The target was a glutaredoxin domain-containing protein from Paenibacillaceae.

Target sequence: MSDINQTEPIRIYTIPTCSDCHFAKRYFNEKKIAFIEFNCEEDMKYAEEVLELTGKQIVPTIVIQEKVFIGFAENLNEISKLLQ

Starting nanobody, numbered sequentially along the chain: QVQLVESGGGSVQAGGSLRLSCAASGSLSRFNSVGWFRQAPGKEREGVAALIVRDGSTYYANSVKGRFTVSLDNAKNTVYLQMNSLKPEDTALYYCAAQLLPAAGGDPFEGFSYWGQGTQVTVSA

Backbone model:
Amino acid sequence: MSDINQTEPIRIYTIPTCSDCHFAKRYFNEKKIAFIEFNCEEDMKYAEEVLELTGKQIVPTIVIQEKVFIGFAENLNEISKLLQ
Amino acid sequence: QVQLVESGGGSVQAGGSLRLSCAASGSLSRFNSVGWFRQAPGKEREGVAALIVRDGSTYYANSVKGRFTVSLDNAKNTVYLQMNSLKPEDTALYYCAAQLLPAAGGDPFEGFSYWGQGTQVTVSA
Repeated sequence: MSDINQTEPIRIYTIPTCSDCHFAKRYFNEKKIAFIEFNCEEDMKYAEEVLELTGKQIVPTIVIQEKVFIGFAENLNEISKLLQ
Repeated sequence: QVQLVESGGGSVQAGGSLRLSCAASGSLSRFNSVGWFRQAPGKEREGVAALIVRDGSTYYANSVKGRFTVSLDNAKNTVYLQMNSLKPEDTALYYCAAQLLPAAGGDPFEGFSYWGQGTQVTVSA
């Protein structure tokens, strides 16, 4: 199935108390990169989506195009290259 | 949704022991971690002990290692903190907490979002 938009926005799965999650959102906001946040504490289906995506329920989980990253800071080099 | 209720706080002389209990209103098996935090007057809340539900691994603040033990009784949905060799600097409001998902970066005391109301521990010299 095709989406309405050819370029999917970044999806980030988070919890409110996660500092790496805040780092990711700050990075995207400062670079004016659009993203959609899925708060796993607001709806358990988001935590189940993370499990389906990665096999691990770790936040942040970040989906950029078709690539999935577990954690932001440790993947920053690769993420920044994708977003250049 | 889980409710956490602490009990077992009180006053004790330095060198004494207390055991805190935390009863959960539902199964704790859905959580990655359960643990204990404390906040002394005028200080920030700090992690004390955490336990990974699936494998029983434990983590402790350096200030309590060797003196405090966290444990979980899955059948009773109850978390315990055994506190031995208590010191006046252990005086604080102690909170039970649960973590649904671990945060990347490996800090065992980050990402706790479900909290009890706290139980006071007072250690007199």

All structures and binding effects here were inferred by computation, and none was measured.

## Variant 1

Serine 113 to valine changed a binder CDR3 residue that hydrogen-bonded to the target's Thr17 and Glu41. This variant was predicted to bind far more weakly than the incumbent, the best design so far. It could not be placed reliably on the target. Losing the hydroxyl may have mattered, since valine's side chain cannot hydrogen-bond.

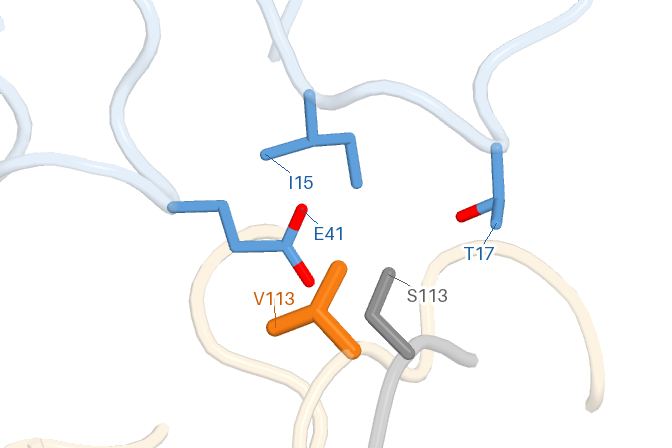
Serine 113 to valine near the target's Ile15, Thr17 and Glu41, with the old side chain gray, the new one orange and target residues blue. Only one of the repeated predictions is pictured each time, with dashes for its possible hydrogen bonds; the text goes by what most predictions agree on, which may be fewer bonds.

## Variant 2

Three CDR3 changes came together: glutamate 110 to histidine, glycine 111 to histidine and phenylalanine 112 to isoleucine. Glu110 had hydrogen-bonded to the target's Ser19, while the other two grazed its Thr17, and Gly111 also its Ile15. The changes sharply lowered predicted affinity. No dependable pose emerged, and no single change could be blamed.

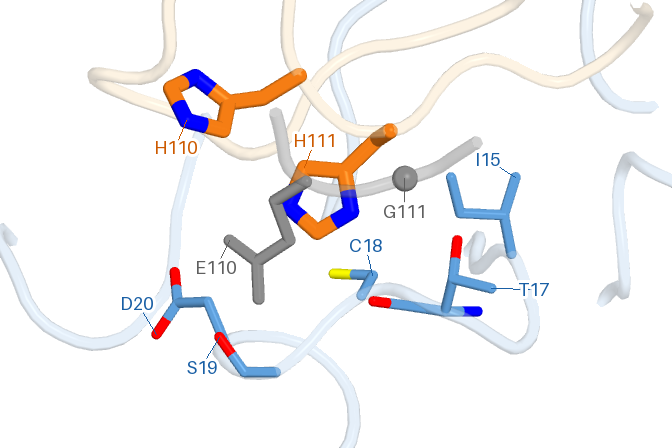
Glutamate 110 and glycine 111 to histidine, near the target's Ile15, Thr17 and Ser19.

## Variant 3

This variant combined leucine 100 to isoleucine, glycine 111 to tyrosine and tyrosine 114 to isoleucine, all in CDR3. Leu100 had rested against the target's helical Met44, Gly111 had skimmed its Ile15 and Thr17, and Tyr114 its Glu41. In the calculations, binding appeared severely compromised. The placement was uncertain, leaving the cause unresolved.

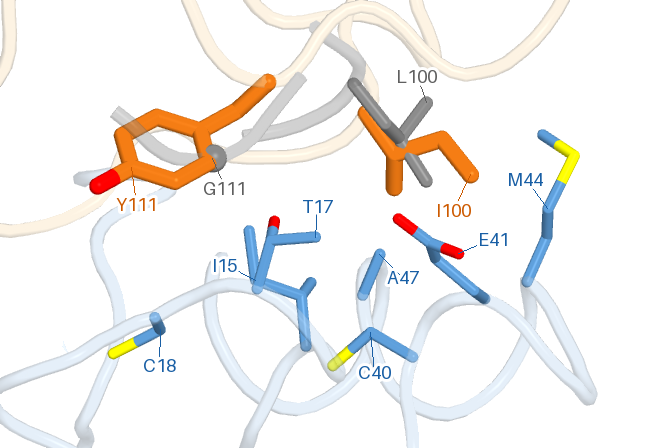
Leucine 100 to isoleucine and glycine 111 to tyrosine, near the target's Ile15, Thr17 and Met44.

## Variant 4

Leucine 101 to serine came with alanine 104 to leucine and tyrosine 114 to alanine. Leu101 had nestled among the target's Cys40, Ala47, Gln57 and Val59. Ala104 had shared a backbone hydrogen bond with that valine, and Tyr114 had brushed target Glu41. The result was much weaker predicted binding, without a trustworthy pose. Serine may have been too small and polar for Leu101's largely hydrophobic surroundings, though it was not tested alone.

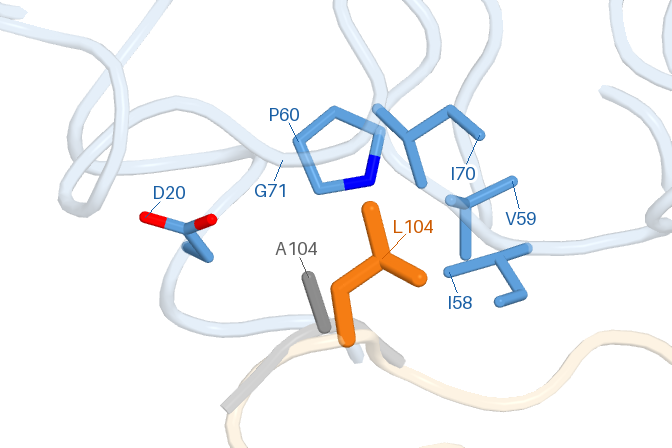
Alanine 104 to leucine, laid onto the earlier design's pose near the target's Ile58, Val59 and Ile70.

## Variant 5

The changes were leucine 101 to isoleucine, alanine 103 to phenylalanine and tyrosine 114 to asparagine. On the target, Leu101 had occupied the patch around Ala47 and Val59, Ala103 had touched Cys18, and Tyr114 had grazed Glu41. Assessed against the target, the variant showed a loss in computed affinity. Its pose was unreliable. Altered branching at 101 or a ring at 103 may have fitted poorly.

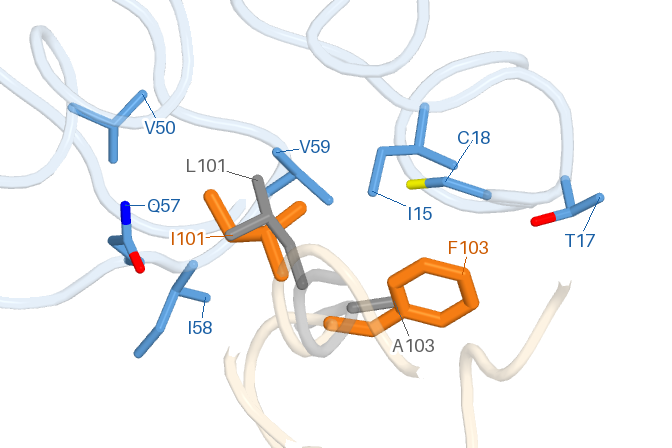
Leucine 101 to isoleucine and alanine 103 to phenylalanine, near the target's Cys18, Gln57 and Val59.

## Variant 6

Tyrosine 114 to leucine alone replaced a residue in only faint contact with the target's Glu41. The prediction read as a probable loss in affinity, with no settled pose. So slight a contact did not explain this, although the ring may have supported CDR3's shape.

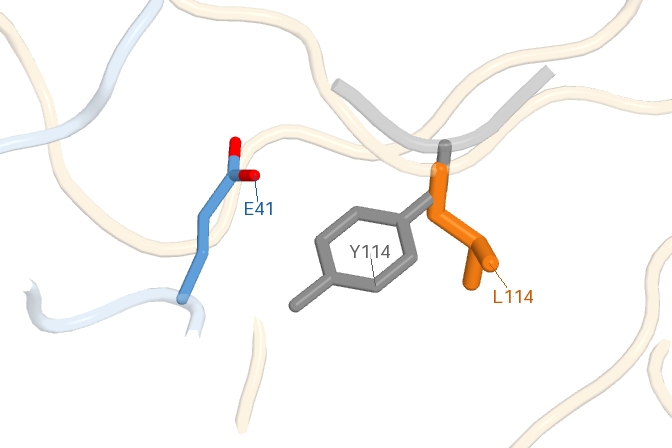
Tyrosine 114 to leucine beside the target's Glu41.

## Variant 7

Serine 113 to asparagine revisited the residue hydrogen-bonded to the target's Thr17 and Glu41. This binder was predicted to bind far more weakly than the incumbent and could not be positioned with confidence. Polarity alone was apparently insufficient, perhaps because the longer amide could not reproduce serine's geometry.

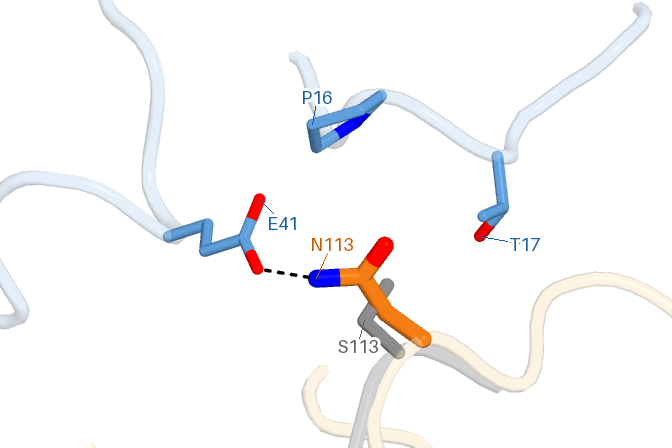
Serine 113 to asparagine near the target's Pro16, Thr17 and Glu41.

## Variant 8

This variant joined proline 102 to glycine, alanine 104 to glycine and serine 113 to isoleucine. Pro102 had lain against the target's Gln57 and Ile58. It and Ala104 had made backbone hydrogen bonds to target Val59, and Ser113 had bonded to target Thr17 and Glu41. The changes left predicted affinity about the same, and the incumbent stayed.

Both glycines kept the Val59 bonds, and Gly102 added a backbone bond to target Gln57, which the binder's Arg30 and Asn32 also engaged. Ile113 lay against target Glu41 without hydrogen bonding. Serine was thus replaceable in this setting, possibly because gains near 102 offset its loss.

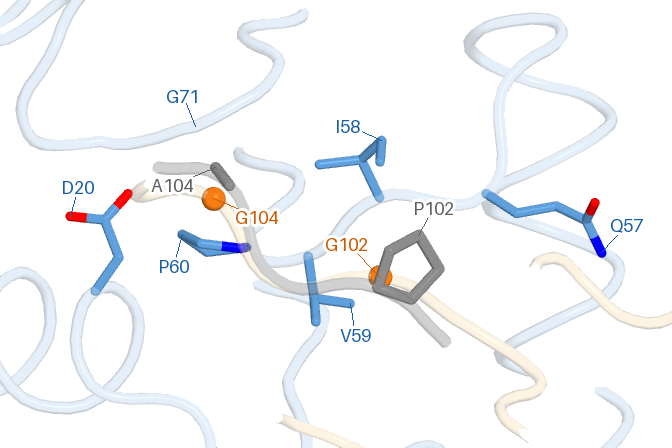
Proline 102 and alanine 104 to glycine, near the target's Gln57, Ile58 and Val59.

## Variant 9

Alanine 104 to tyrosine accompanied glutamate 110 to aspartate and glycine 111 to asparagine. On the target, Ala104 had bonded to Val59's backbone, Glu110 had bonded to Ser19, and Gly111 had skimmed Ile15 and Thr17. In the model, the combination appeared to compromise binding. No reliable pose was found. The shorter aspartate might have fallen short of Ser19, but the changes could not be separated.

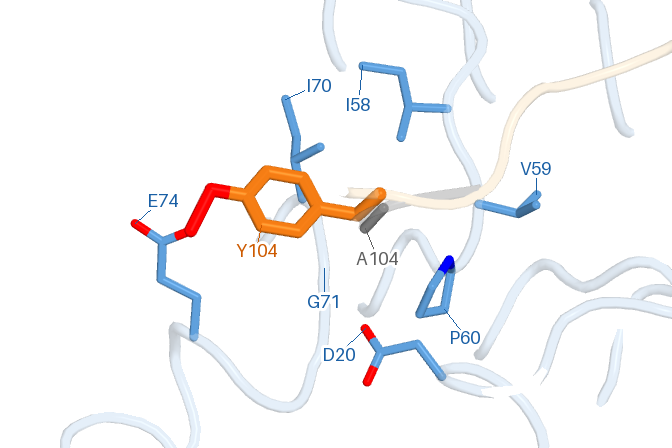
Alanine 104 to tyrosine near the target's Ile58, Ile70 and Glu74.

## Variant 10

Arginine 30 to asparagine, in CDR1, came with alanine 104 to leucine and phenylalanine 112 to valine. Arg30 and Phe112 had lightly touched the target's Met44 and Thr17, respectively, and Ala104 had bonded to its Val59 backbone. Together they produced much weaker predicted binding. The pose was uncertain, and the old contacts offered little explanation.

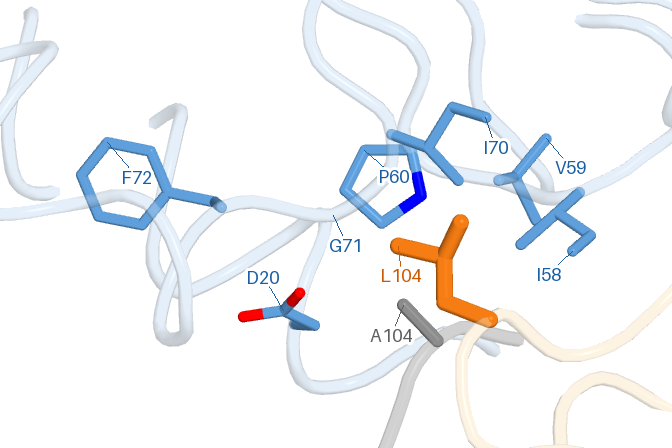
Alanine 104 to leucine, laid onto the earlier design's pose near the target's Val59, Ile70 and Gly71.

## Variant 11

Proline 102 to lysine changed the residue that lay along the target's Gln57 and Ile58 and bonded to its Val59 backbone. The variant showed a large gain in computed affinity and became the incumbent.

Lys102 made backbone hydrogen bonds to both Gln57 and Val59. In CDR1, Arg30 gained a salt bridge to target Glu48 and a backbone bond to target Gln57, while Phe31 settled against target Met44. Proline lacks a backbone NH, so its replacement probably allowed fuller pairing with this target loop. Glycine had made the same bonds at 102, which pointed to the backbone more than to lysine's charge.

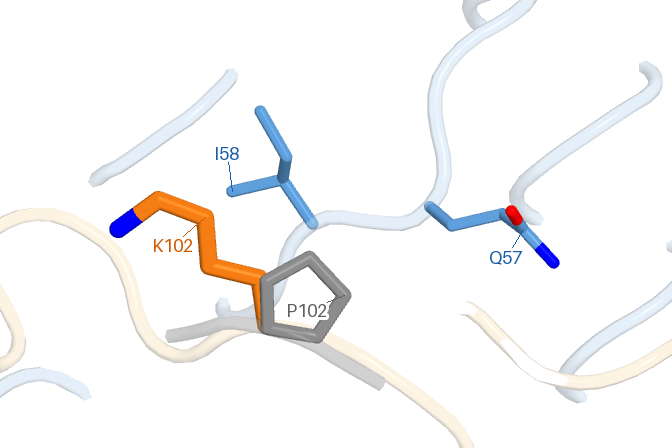
Proline 102 to lysine beside the target's Gln57 and Ile58.

## Variant 12

With Lys102 carried forward, the changes were arginine 30 to threonine, arginine 54 to proline in CDR2, and leucine 100 to glutamate. On the target, Arg30 had engaged Met44, Glu48 and Gln57, Arg54 had grazed Leu51 and Gln57, and Leu100 had lain against Cys40, Glu41, Met44 and Ala47. The prediction suggested a large loss in affinity, with no credible pose. Removing two positive charges and adding a negative one probably suited this glutamate-bearing surface poorly.

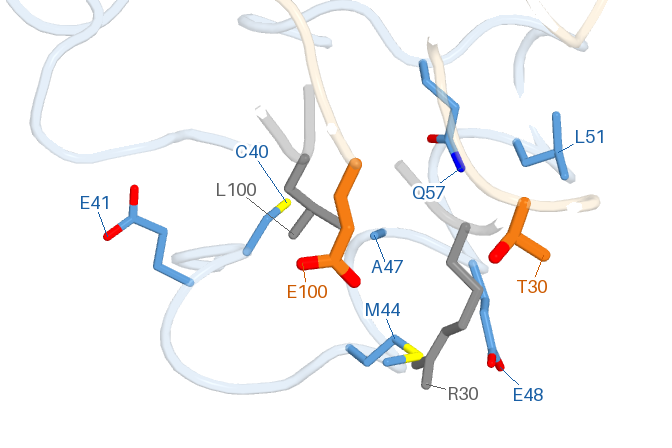
Arginine 30 to threonine and leucine 100 to glutamate, near the target's Glu41, Met44 and Glu48.

## Variant 13

This variant combined serine 29 to proline, arginine 30 to aspartate and alanine 104 to leucine. Ser29 had no steady target contact, Arg30 had bridged to target Glu48, and Ala104 had bonded to target Val59. It was predicted to bind far more weakly than the incumbent.

Pro29 reached target Met44, and Leu104 added contacts with target Ile58 and Glu74. Asp30 kept the backbone bond to target Gln57 but lost the salt bridge, while the binder's Phe31 left Met44 and its Leu100 left target Cys40. Charge reversal near Glu48 was a plausible contributor.

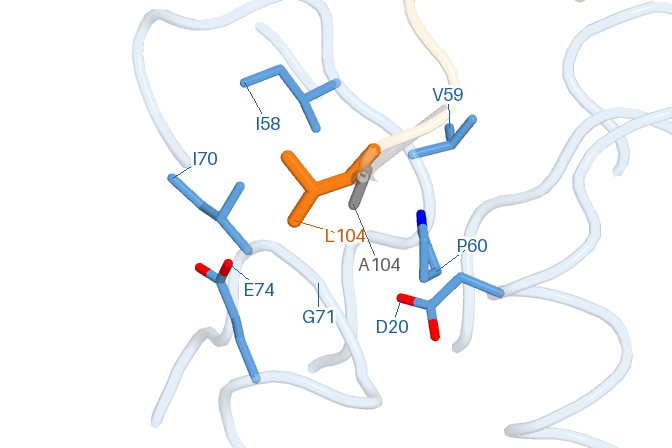
Alanine 104 to leucine near the target's Ile58, Val59 and Glu74.

## Variant 14

Asparagine 32 to aspartate changed a CDR1 residue resting against the target's Gln57. It lowered predicted affinity. Asp32 kept that contact, the binder's Leu101 reached target Val50, and its Gly111 gained a backbone bond to target Thr17. These contacts did not explain the loss, though a negative charge may have been costly to shield from water there.

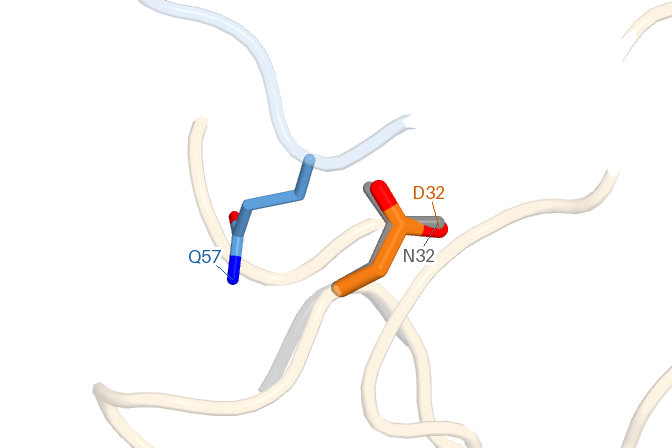
Asparagine 32 to aspartate beside the target's Gln57.

## Variant 15

Arginine 30 to tryptophan replaced the residue that touched the target's Met44, bridged to its Glu48 and bonded to its Gln57. The change appeared to weaken modelled binding. Trp30 lay against Met44 and Glu48 and kept the backbone bond, but the salt bridge vanished and the binder's Phe31 lost Met44. Aromatic bulk apparently could not substitute for the charge pair.

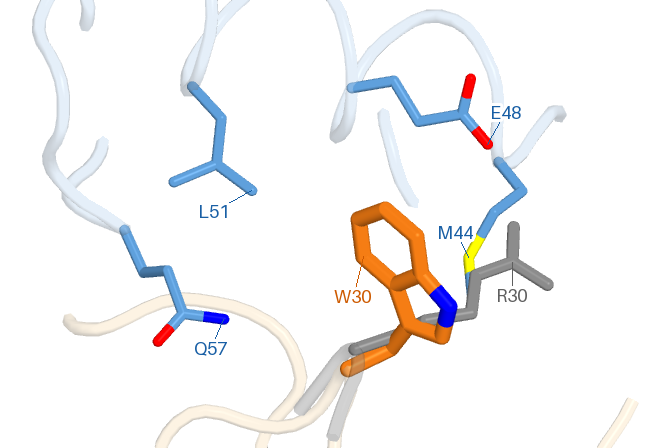
Arginine 30 to tryptophan near the target's Met44, Glu48 and Gln57.

## Variant 16

The changes were asparagine 32 to tyrosine, alanine 104 to tyrosine and glycine 111 to asparagine. On the target, Asn32 had touched Gln57, Ala104 had bonded to Val59, and Gly111 had skimmed Ile15, Thr17 and Glu41. They produced tighter predicted binding, and all three entered the new incumbent.

Tyr32 stayed against Gln57. Tyr104 kept its backbone bond and spread over the target's Ile58, Ile70, Gly71 and Glu74, a partly hydrophobic surface suited to a ring. Asn111 met Ile15 and hydrogen-bonded to Thr17's backbone and side chain. No change could be credited alone. Tyr104 and Asn111 had also appeared in variant 9, alongside Pro102, Asn32 and Asp110, so context probably mattered.

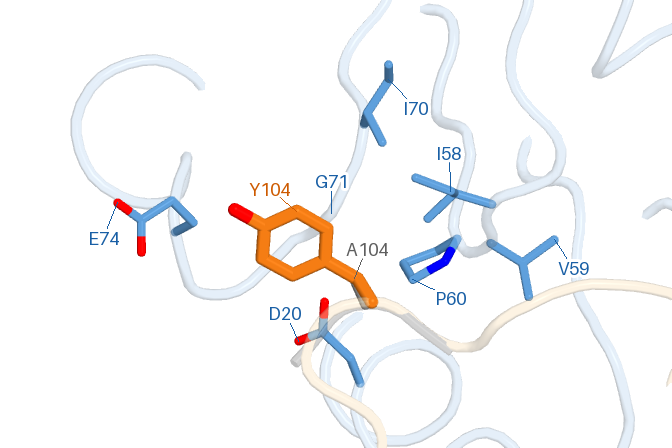
Alanine 104 to tyrosine near the target's Ile58, Ile70, Gly71 and Glu74.

## Variant 17

Tyrosine 32 to asparagine and tyrosine 104 to alanine came with leucine 101 to phenylalanine. On the target, Tyr32 had touched Gln57, Tyr104 had covered the Ile70 patch, and Leu101 had sat among Ile15, Cys40, Ala47, Gln57 and Val59. The variant showed a large loss in computed affinity.

Asn32 still touched Gln57, but Ala104 kept only its backbone bond. Phe101 additionally reached target Val50 and Ile58, while the binder's Leu100 lost target Cys40, Glu41 and Ala47 and gained a backbone bond to Gln57. The larger ring may have displaced its neighbor, compounding the loss of Tyr104's contacts.

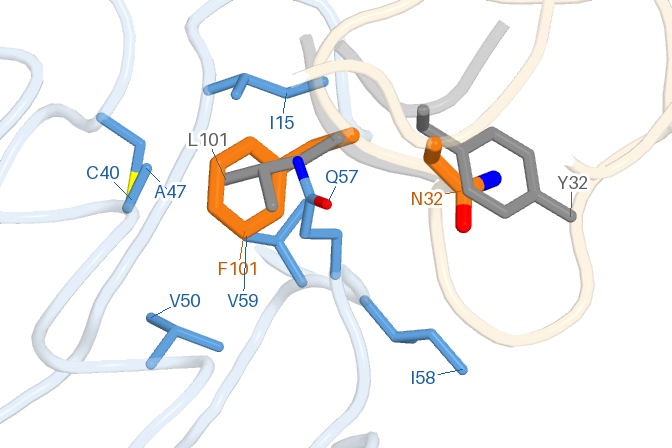
Leucine 101 to phenylalanine and tyrosine 32 to asparagine, near the target's Ala47, Gln57 and Val59.

## Variant 18

This variant joined alanine 103 to glycine, asparagine 111 to aspartate and tyrosine 114 to lysine. Ala103 had touched the target's Cys18, Asn111 had bonded to its Thr17, and Tyr114 now rested against its Met44. The prediction indicated a probable loss in affinity.

Gly103 only grazed the target, Lys114 had no steady contact, and the binder's Phe31 lost Met44. Asp111 kept the side-chain bond to Thr17 but not the backbone one, perhaps because it lacked asparagine's donor group. Any of these losses could have contributed.

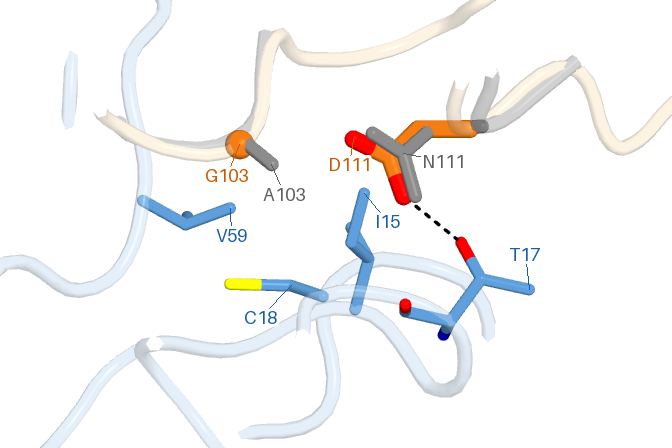
Alanine 103 to glycine and asparagine 111 to aspartate, near the target's Ile15, Thr17 and Cys18.

## What the predictions favored

The best design was variant 16, carrying Tyr32, Lys102, Tyr104 and Asn111. It was predicted to bind far better than the start, with a confidently modelled interface.

Final sequence: QVQLVESGGGSVQAGGSLRLSCAASGSLSRFYSVGWFRQAPGKEREGVAALIVRDGSTYYANSVKGRFTVSLDNAKNTVYLQMNSLKPEDTALYYCAAQLLKAYGGDPFENFSYWGQGTQVTVSA

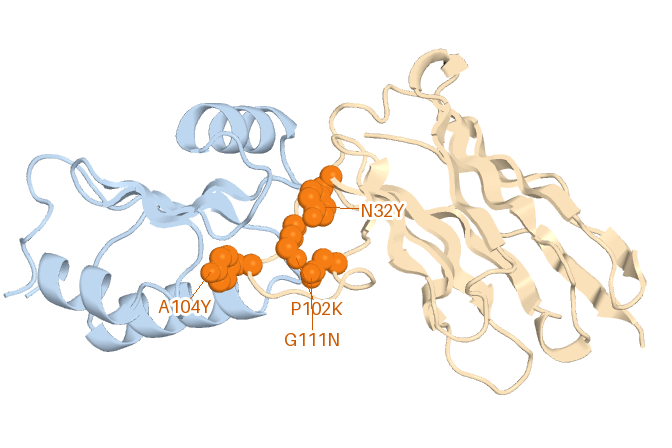
The whole final complex, with the target pale blue, the binder pale orange and side chains that differ from the start as orange spheres.

The predictions favored a CDR3 whose backbone paired with the target's Gln57 to Val59 loop through binder positions 102 and 104. Lysine at 102, which supplied a backbone NH, was the only change shown to help by itself. Beside it, Leu100 and Leu101 covered the target's Cys40, Met44 and Ala47 region, and a small Ala103 met target Cys18.

Around this core, the predictions favored a positive Arg30 opposite target Glu48, aromatic Phe31 and Tyr114 against target Met44, and a small, polar Ser113 bonded to target Glu41. The binder's Arg54 rested against target Leu51. Favored as a group were Tyr32 at target Gln57, Tyr104 over target Ile58 and Ile70, and an Asn111 amide at target Thr17.

The changes to avoid, on single-change predictions, were proline at 102, tryptophan at 30, aspartate at 32, valine or asparagine at 113, and leucine at 114. Replacing either leucine at 100 or 101, or placing acidic residues at 30 or 100, also fared poorly, though only in combinations.